Biochemist: Which surface of our target, a bacterial DUF433 domain-containing protein, does this nanobody cover?

The target sequence: MSSAETTERVPIHTDADGVVRVASTRVTLDTIVAAFDAGATAEEIAQQYPSVALADVYSVITYYLRHQSDVCAYLQKRQQQAATVRQENERRFPPSGVRERLLARRR

The starting nanobody: QVQLVESGGGLVQAGGSLRLSCAASGFTVSSNSPGWYRQAPGKQRELVAAILRFGYKFYADFVKGRFTISRGNAKNTVYLQMNSLSVEDTAVYYCATPNRSGSGNSRKGYWGQGTQVTVSS

The predicted pose of the binder on its target:
Amino acid sequence: MSSAETTERVPIHTDADGVVRVASTRVTLDTIVAAFDAGATAEEIAQQYPSVALADVYSVITYYLRHQSDVCAYLQKRQQQAATVRQENERRFPPSGVRERLLARRR
Amino acid sequence: QVQLVESGGGLVQAGGSLRLSCAASGFTVSSNSPGWYRQAPGKQRELVAAILRFGYKFYADFVKGRFTISRGNAKNTVYLQMNSLSVEDTAVYYCATPNRSGSGNSRKGYWGQGTQVTVSS
Repeated sequence: MSSAETTERVPIHTDADGVVRVASTRVTLDTIVAAFDAGATAEEIAQQYPSVALADVYSVITYYLRHQSDVCAYLQKRQQQAATVRQENERRFPPSGVRERLLARRR
Repeated sequence: QVQLVESGGGLVQAGGSLRLSCAASGFTVSSNSPGWYRQAPGKQRELVAAILRFGYKFYADFVKGRFTISRGNAKNTVYLQMNSLSVEDTAVYYCATPNRSGSGNSRKGYWGQGTQVTVSS
């Protein structure tokens, strides 16, 4: 391959639930981005999540750096959806003894 | 100069709770991406939780809803509330934040000295 027009796909995909995952693994885009932004190197990320090849970690980091606003919007939407599902479940199934969890707020 | 000081560690029985604090000086917690890492003996340091810019909170899978990361902007402090602790949570816990000085490698960020958490059965 000598052409500058070689195209390589970013190793991410969106599953049926709208979650973006890395390569053919269960590791999420959220995971790679959070670890990188909190100071981990690609090598440290690959060591902590060994199902993801180092090359795929670098590719995802590159994608994040080039598309930060889109990735941040995706992550914000993910967090909002998780909060909504939690509130709905607690309303429908109010288990006794969870007063302390409600006071501690989410997770 | 940037300084991070952890506190709140100690010995706790399995099923118990601890609240870790990380007091920061020399930078503003609310405009950075602070995180908590841990390292057990013989293991590599691993990310536990982080607050990204814009407030997104990330937790490692092993947390399983037991820990909550938060920040107190008035006190310039990052917290980790740890509930339902088990012996597998025994480790030194470190507060960290990326170095945004324009070098390319954020893993050379600022780290605290660590606080020991020991969970007994």

Structural biologist: A mostly helical patch, including target D30 to A38 and Q68 to Q79. None of these nanobodies has been made or assayed; structures and outcomes alike are computed. Numbering is sequential along each chain, not an antibody scheme, and residues are the nanobody's unless I say "target". Each variant is compared with the template, the best design so far.

Biochemist: What is the expected affinity change for K57I?

Structural biologist: None to speak of, so the template stays. This CDR2 position hydrogen-bonds to target Q79 through its backbone, which isoleucine offers just as lysine does.

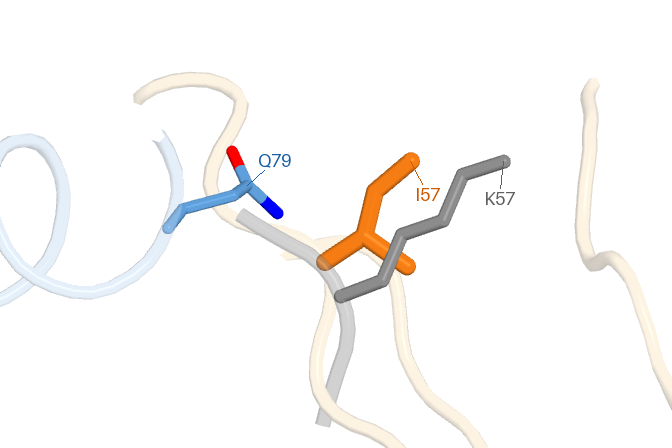
K57I beside target Q79, with the old side chain gray, the new one orange and the target blue. These views use one predicted model apiece and draw its polar contacts as dashes; the text follows the consensus of the predictions, so the two can differ.

Biochemist: Should G55H with F58Y count as a predicted gain in binding?

Structural biologist: No, a loss. The pose shifts, position 55 gives up its backbone hydrogen bond to target Q79, and ring 58 leaves target D30 while staying against target T31 and A34. Either swap could be responsible.

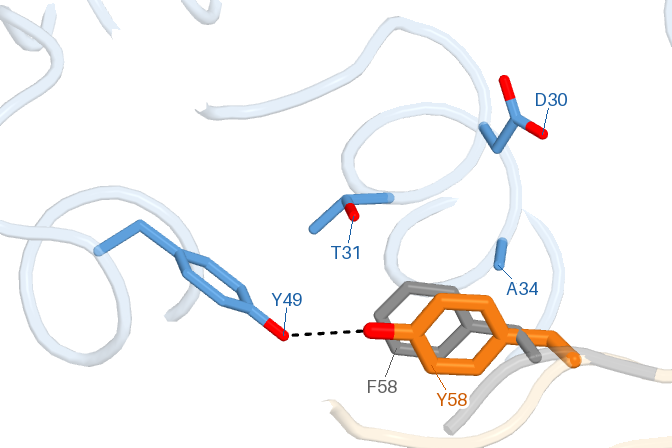
F58Y with target D30, T31, A34 and Y49.

Biochemist: Is G109S predicted to strengthen or weaken binding?

Structural biologist: To strengthen it, and this becomes the template. The CDR3 glycine has no steady contact, whereas serine hydrogen-bonds to the backbone of target G39. A small polar group plausibly suits that loop's accessible backbone. R100 also settles against target D37.

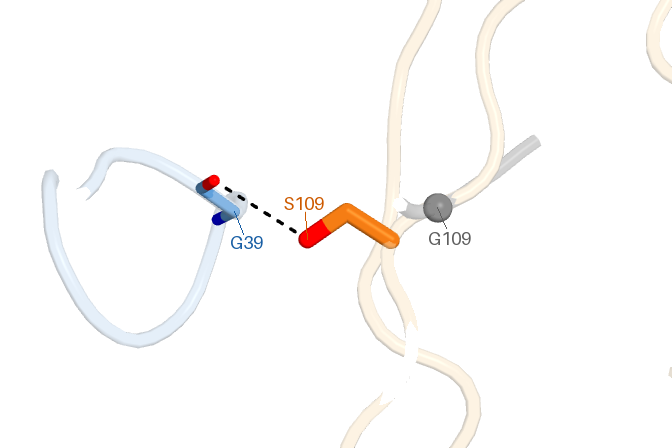
G109S beside target G39.

Biochemist: What affinity change is expected from S33R, L52V, G55L and R100K together?

Structural biologist: A large decrease. In the template, L52 rests on target A34, while S33 and R100 meet target D37, the arginine through a salt bridge. The variant has no reliable docked arrangement, so I can't trace the damage.

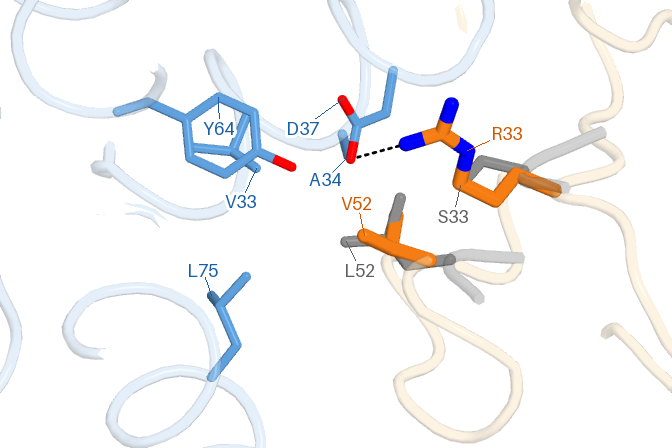
L52V and S33R with target V33, A34, D37, Y64 and L75.

Biochemist: Does G55Q gain binding in the prediction?

Structural biologist: No, it loses binding. Both residues only graze target Q79, so contacts don't explain it. Perhaps CDR2 needs a backbone shape that glycine adopts more easily.

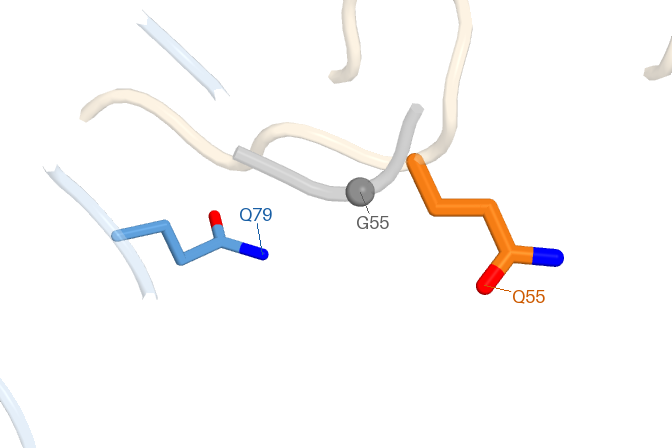
G55Q beside target Q79.

Biochemist: Is Y56W predicted to tighten or loosen binding?

Structural biologist: To loosen it greatly. The CDR2 tyrosine lies against target D30, L75 and Q79 and hydrogen-bonds to that aspartate. Tryptophan keeps those neighbours and adds target A34, but loses the bond. The hydroxyl probably matters more than extra surface, though the larger ring may also fit poorly.

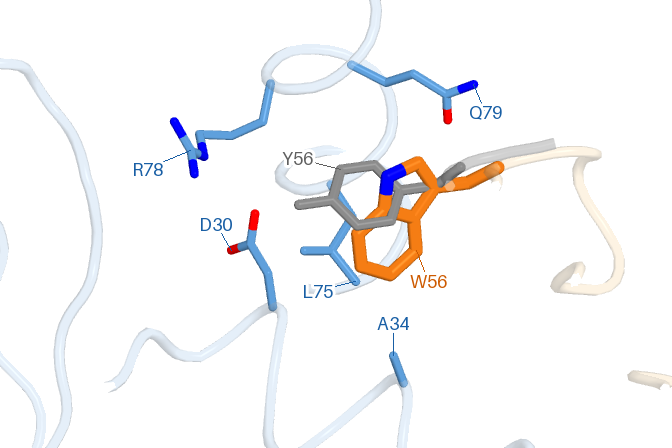
Y56W among target D30, A34, L75, R78 and Q79.

Biochemist: How is affinity expected to change with G55N and K57I?

Structural biologist: It falls. N55 gains a backbone hydrogen bond to target Q79, which position 57 still just brushes, but F58 leaves target D30 and R100 loses its packing against target D37. Since K57I alone looks neutral in the starting design, I suspect the loss of glycine.

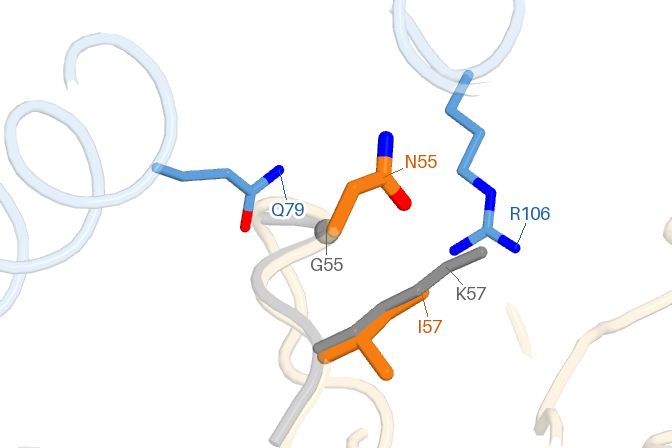
G55N and K57I with target Q79 and R106.

Biochemist: Is combining F54N, G55D, F58Y and R100Y a predicted gain?

Structural biologist: No, a loss. Y58 hydrogen-bonds to target T31, and the D55 backbone to target Q79. But N54 lacks phenylalanine's close fit against target C72, L75 and Q76, and uncharged Y100 cannot keep the salt bridge to target D37. The costs apparently outweigh the new bonds.

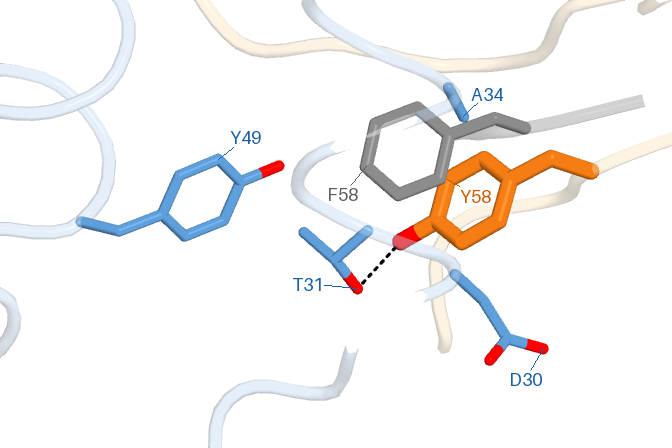
F58Y near target D30, T31, A34 and Y49.

Biochemist: Do K57I, F58P, P98V and S101D strengthen or weaken modelled binding?

Structural biologist: They weaken it sharply. Position 58 retains only target A34, and CDR3 position 98 drops target D37 and G39, keeping target A38. I57 bonds through its backbone to target Q79, while position 101 still has no steady partner. The pose shifts and Y56 loses its bond to target D30. Proline may distort CDR2, but that swap isn't isolated.

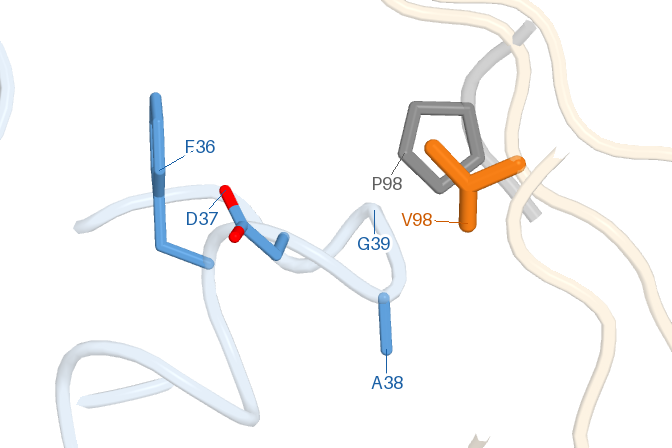
P98V with target F36, D37, A38 and G39.

Biochemist: What is the expected affinity change for S33F with A96L?

Structural biologist: A steep drop. Position 33, in CDR1, stays against target D37, and L96, in CDR3, meets target A38 more fully than alanine does. However, R100 no longer nestles against target D37, so the added bulk may crowd that area.

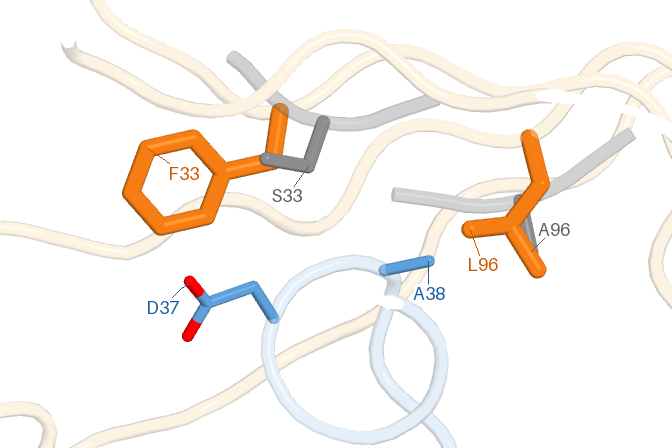
S33F and A96L beside target D37 and A38.

Biochemist: Should F54S be considered a predicted gain?

Structural biologist: No, it loses binding. The CDR2 phenylalanine covers target C72, L75 and Q76, while serine merely skims the last. It is probably too short to engage that helix.

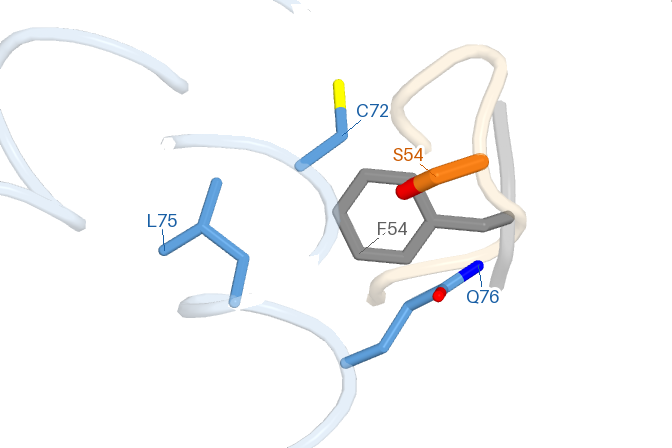
F54S with target C72, L75 and Q76.

Biochemist: Are P98Q and S109N predicted to strengthen or weaken binding?

Structural biologist: To strengthen it, and both enter the template. N109 keeps the hydrogen bond to the backbone of target G39 and also lies snugly against that residue. Q98 retains target D37 but drops target A38 and G39, and R100 loses packing against target D37. Asparagine may fit the loop better, but neither swap can take sole credit.

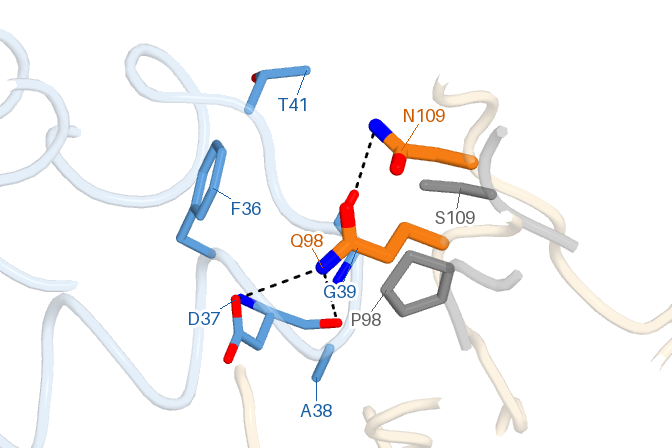
P98Q and S109N with target F36 to G39 and T41.

Biochemist: What affinity change is expected for F54N with F58N?

Structural biologist: A large decrease, with no trustworthy pose. F54 meets target C72 and Q76, and F58 meets target D30, T31 and A34. Removing both rings plausibly leaves CDR2 too little hold on those helices.

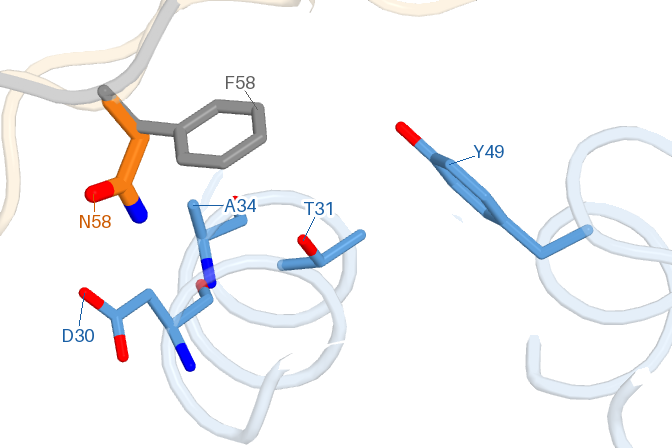
F58N, with the variant laid onto the earlier design's pose, near target D30, T31, A34 and Y49.

Biochemist: Is F54N alone a predicted gain?

Structural biologist: No, it is about neutral and isn't kept. Asparagine hydrogen-bonds to the backbone of target C72, and its own backbone bonds to target Q76, perhaps compensating for the ring, although R53 loses a salt bridge to target D37. That implicates F58N, alone or in combination, in the previous variant's decline.

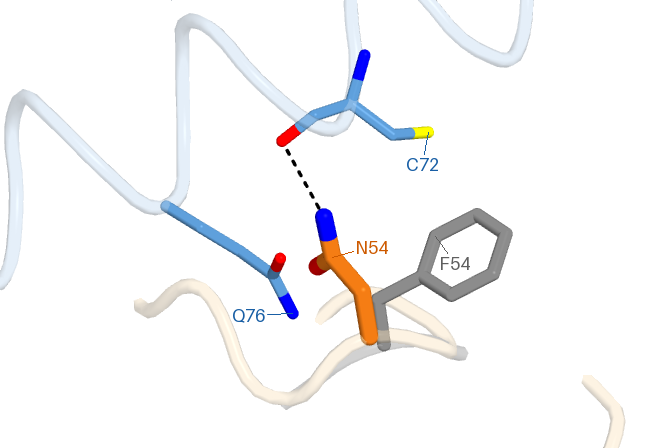
F54N beside target C72 and Q76.

Biochemist: Do G55Y and N109Y raise or lower predicted affinity?

Structural biologist: They lower it greatly. Y55 gains a backbone bond to target Q79, but Y109 rests on target G39 without asparagine's hydrogen bond, and the R53 salt bridge to target D37 disappears. Both rings may be too bulky for these positions.

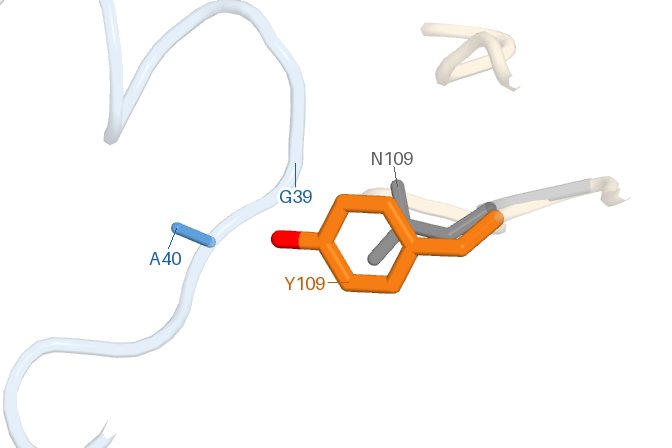
N109Y, with the old binder laid onto the new pose, beside target G39 and A40.

Biochemist: What is the expected change for S33F alone?

Structural biologist: A large fall in affinity. Like serine, phenylalanine touches target D37, but R53 loses its bridge to that aspartate and framework Y37 loses packing against target A40. A big nonpolar ring is probably a poor neighbour for a carboxylate, and it hurts even without A96L.

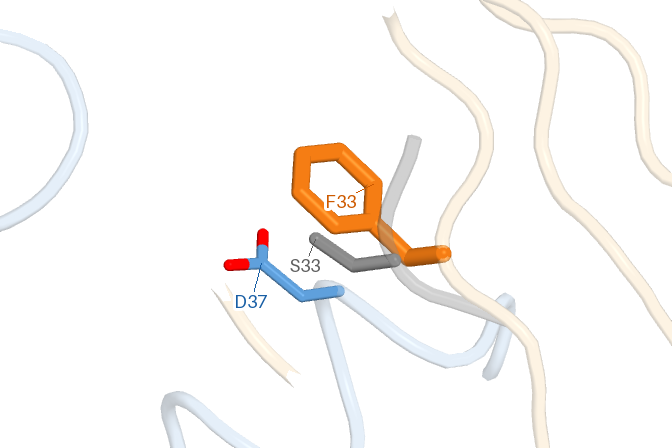
S33F beside target D37.

Biochemist: Should F54N, K57I, F58Y and N105R together count as a predicted gain?

Structural biologist: Yes, and all are kept. Y58 preserves the ring's contacts with target D30, T31 and A34 and adds a hydrogen bond to the threonine. N54 retains target C72, I57 keeps the backbone bond to target Q79, and CDR3 position 105 still has no steady contact. R100 reaches target L65, while Y37 loses a hydrogen bond to target A40 and R53 its salt bridge. The new hydroxyl is a tempting explanation, but F58Y also appears in losing variants and is never isolated.

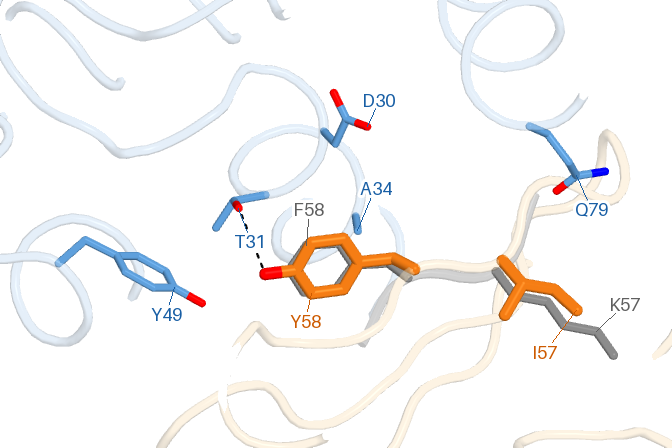
F58Y and K57I with target D30, T31, A34, Y49 and Q79.

Biochemist: Which design is best overall?

Structural biologist: That one, carrying F54N, K57I, F58Y, P98Q, N105R and G109N, the last by way of serine. It is predicted to bind far better than the start, with a confidently modelled interface.

Its sequence: QVQLVESGGGLVQAGGSLRLSCAASGFTVSSNSPGWYRQAPGKQRELVAAILRNGYIYYADFVKGRFTISRGNAKNTVYLQMNSLSVEDTAVYYCATQNRSGSGRSRKNYWGQGTQVTVSS

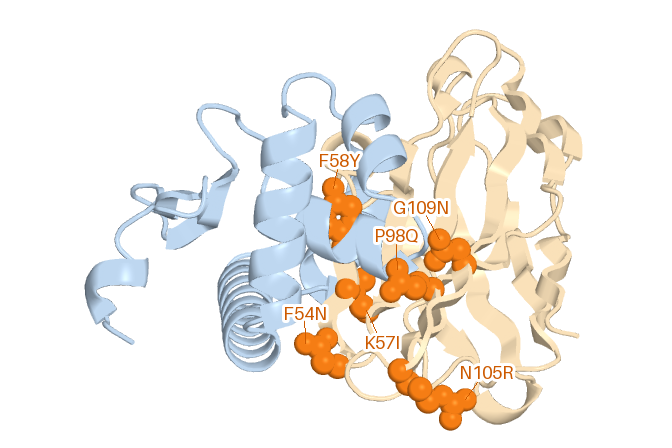
The final complex, target pale blue and nanobody pale orange, with side chains that differ from the start as orange spheres.

Biochemist: So what does this target want from a binder?

Structural biologist: The predictions favor CDR2 aromatics against its helices: tyrosine at 56, bonding to target D30, and phenylalanine or tyrosine at 58, over target T31 and A34. Position 54 accepts phenylalanine or asparagine. In CDR3 they favor a compact hydrogen-bonding side chain at 109 for target G39, and arginine at 100 for target D37. In the best design, Q98 also bonds to the backbone of target F36 and D37, while framework Y37 and L47 cover nearby target alanines.

They disfavor tryptophan at 56, serine at 54 and bulk at 33, where serine works. Every variant that removes the aromatic ring at 58 or replaces G55 is predicted to bind more weakly, so the safer choice is to keep both.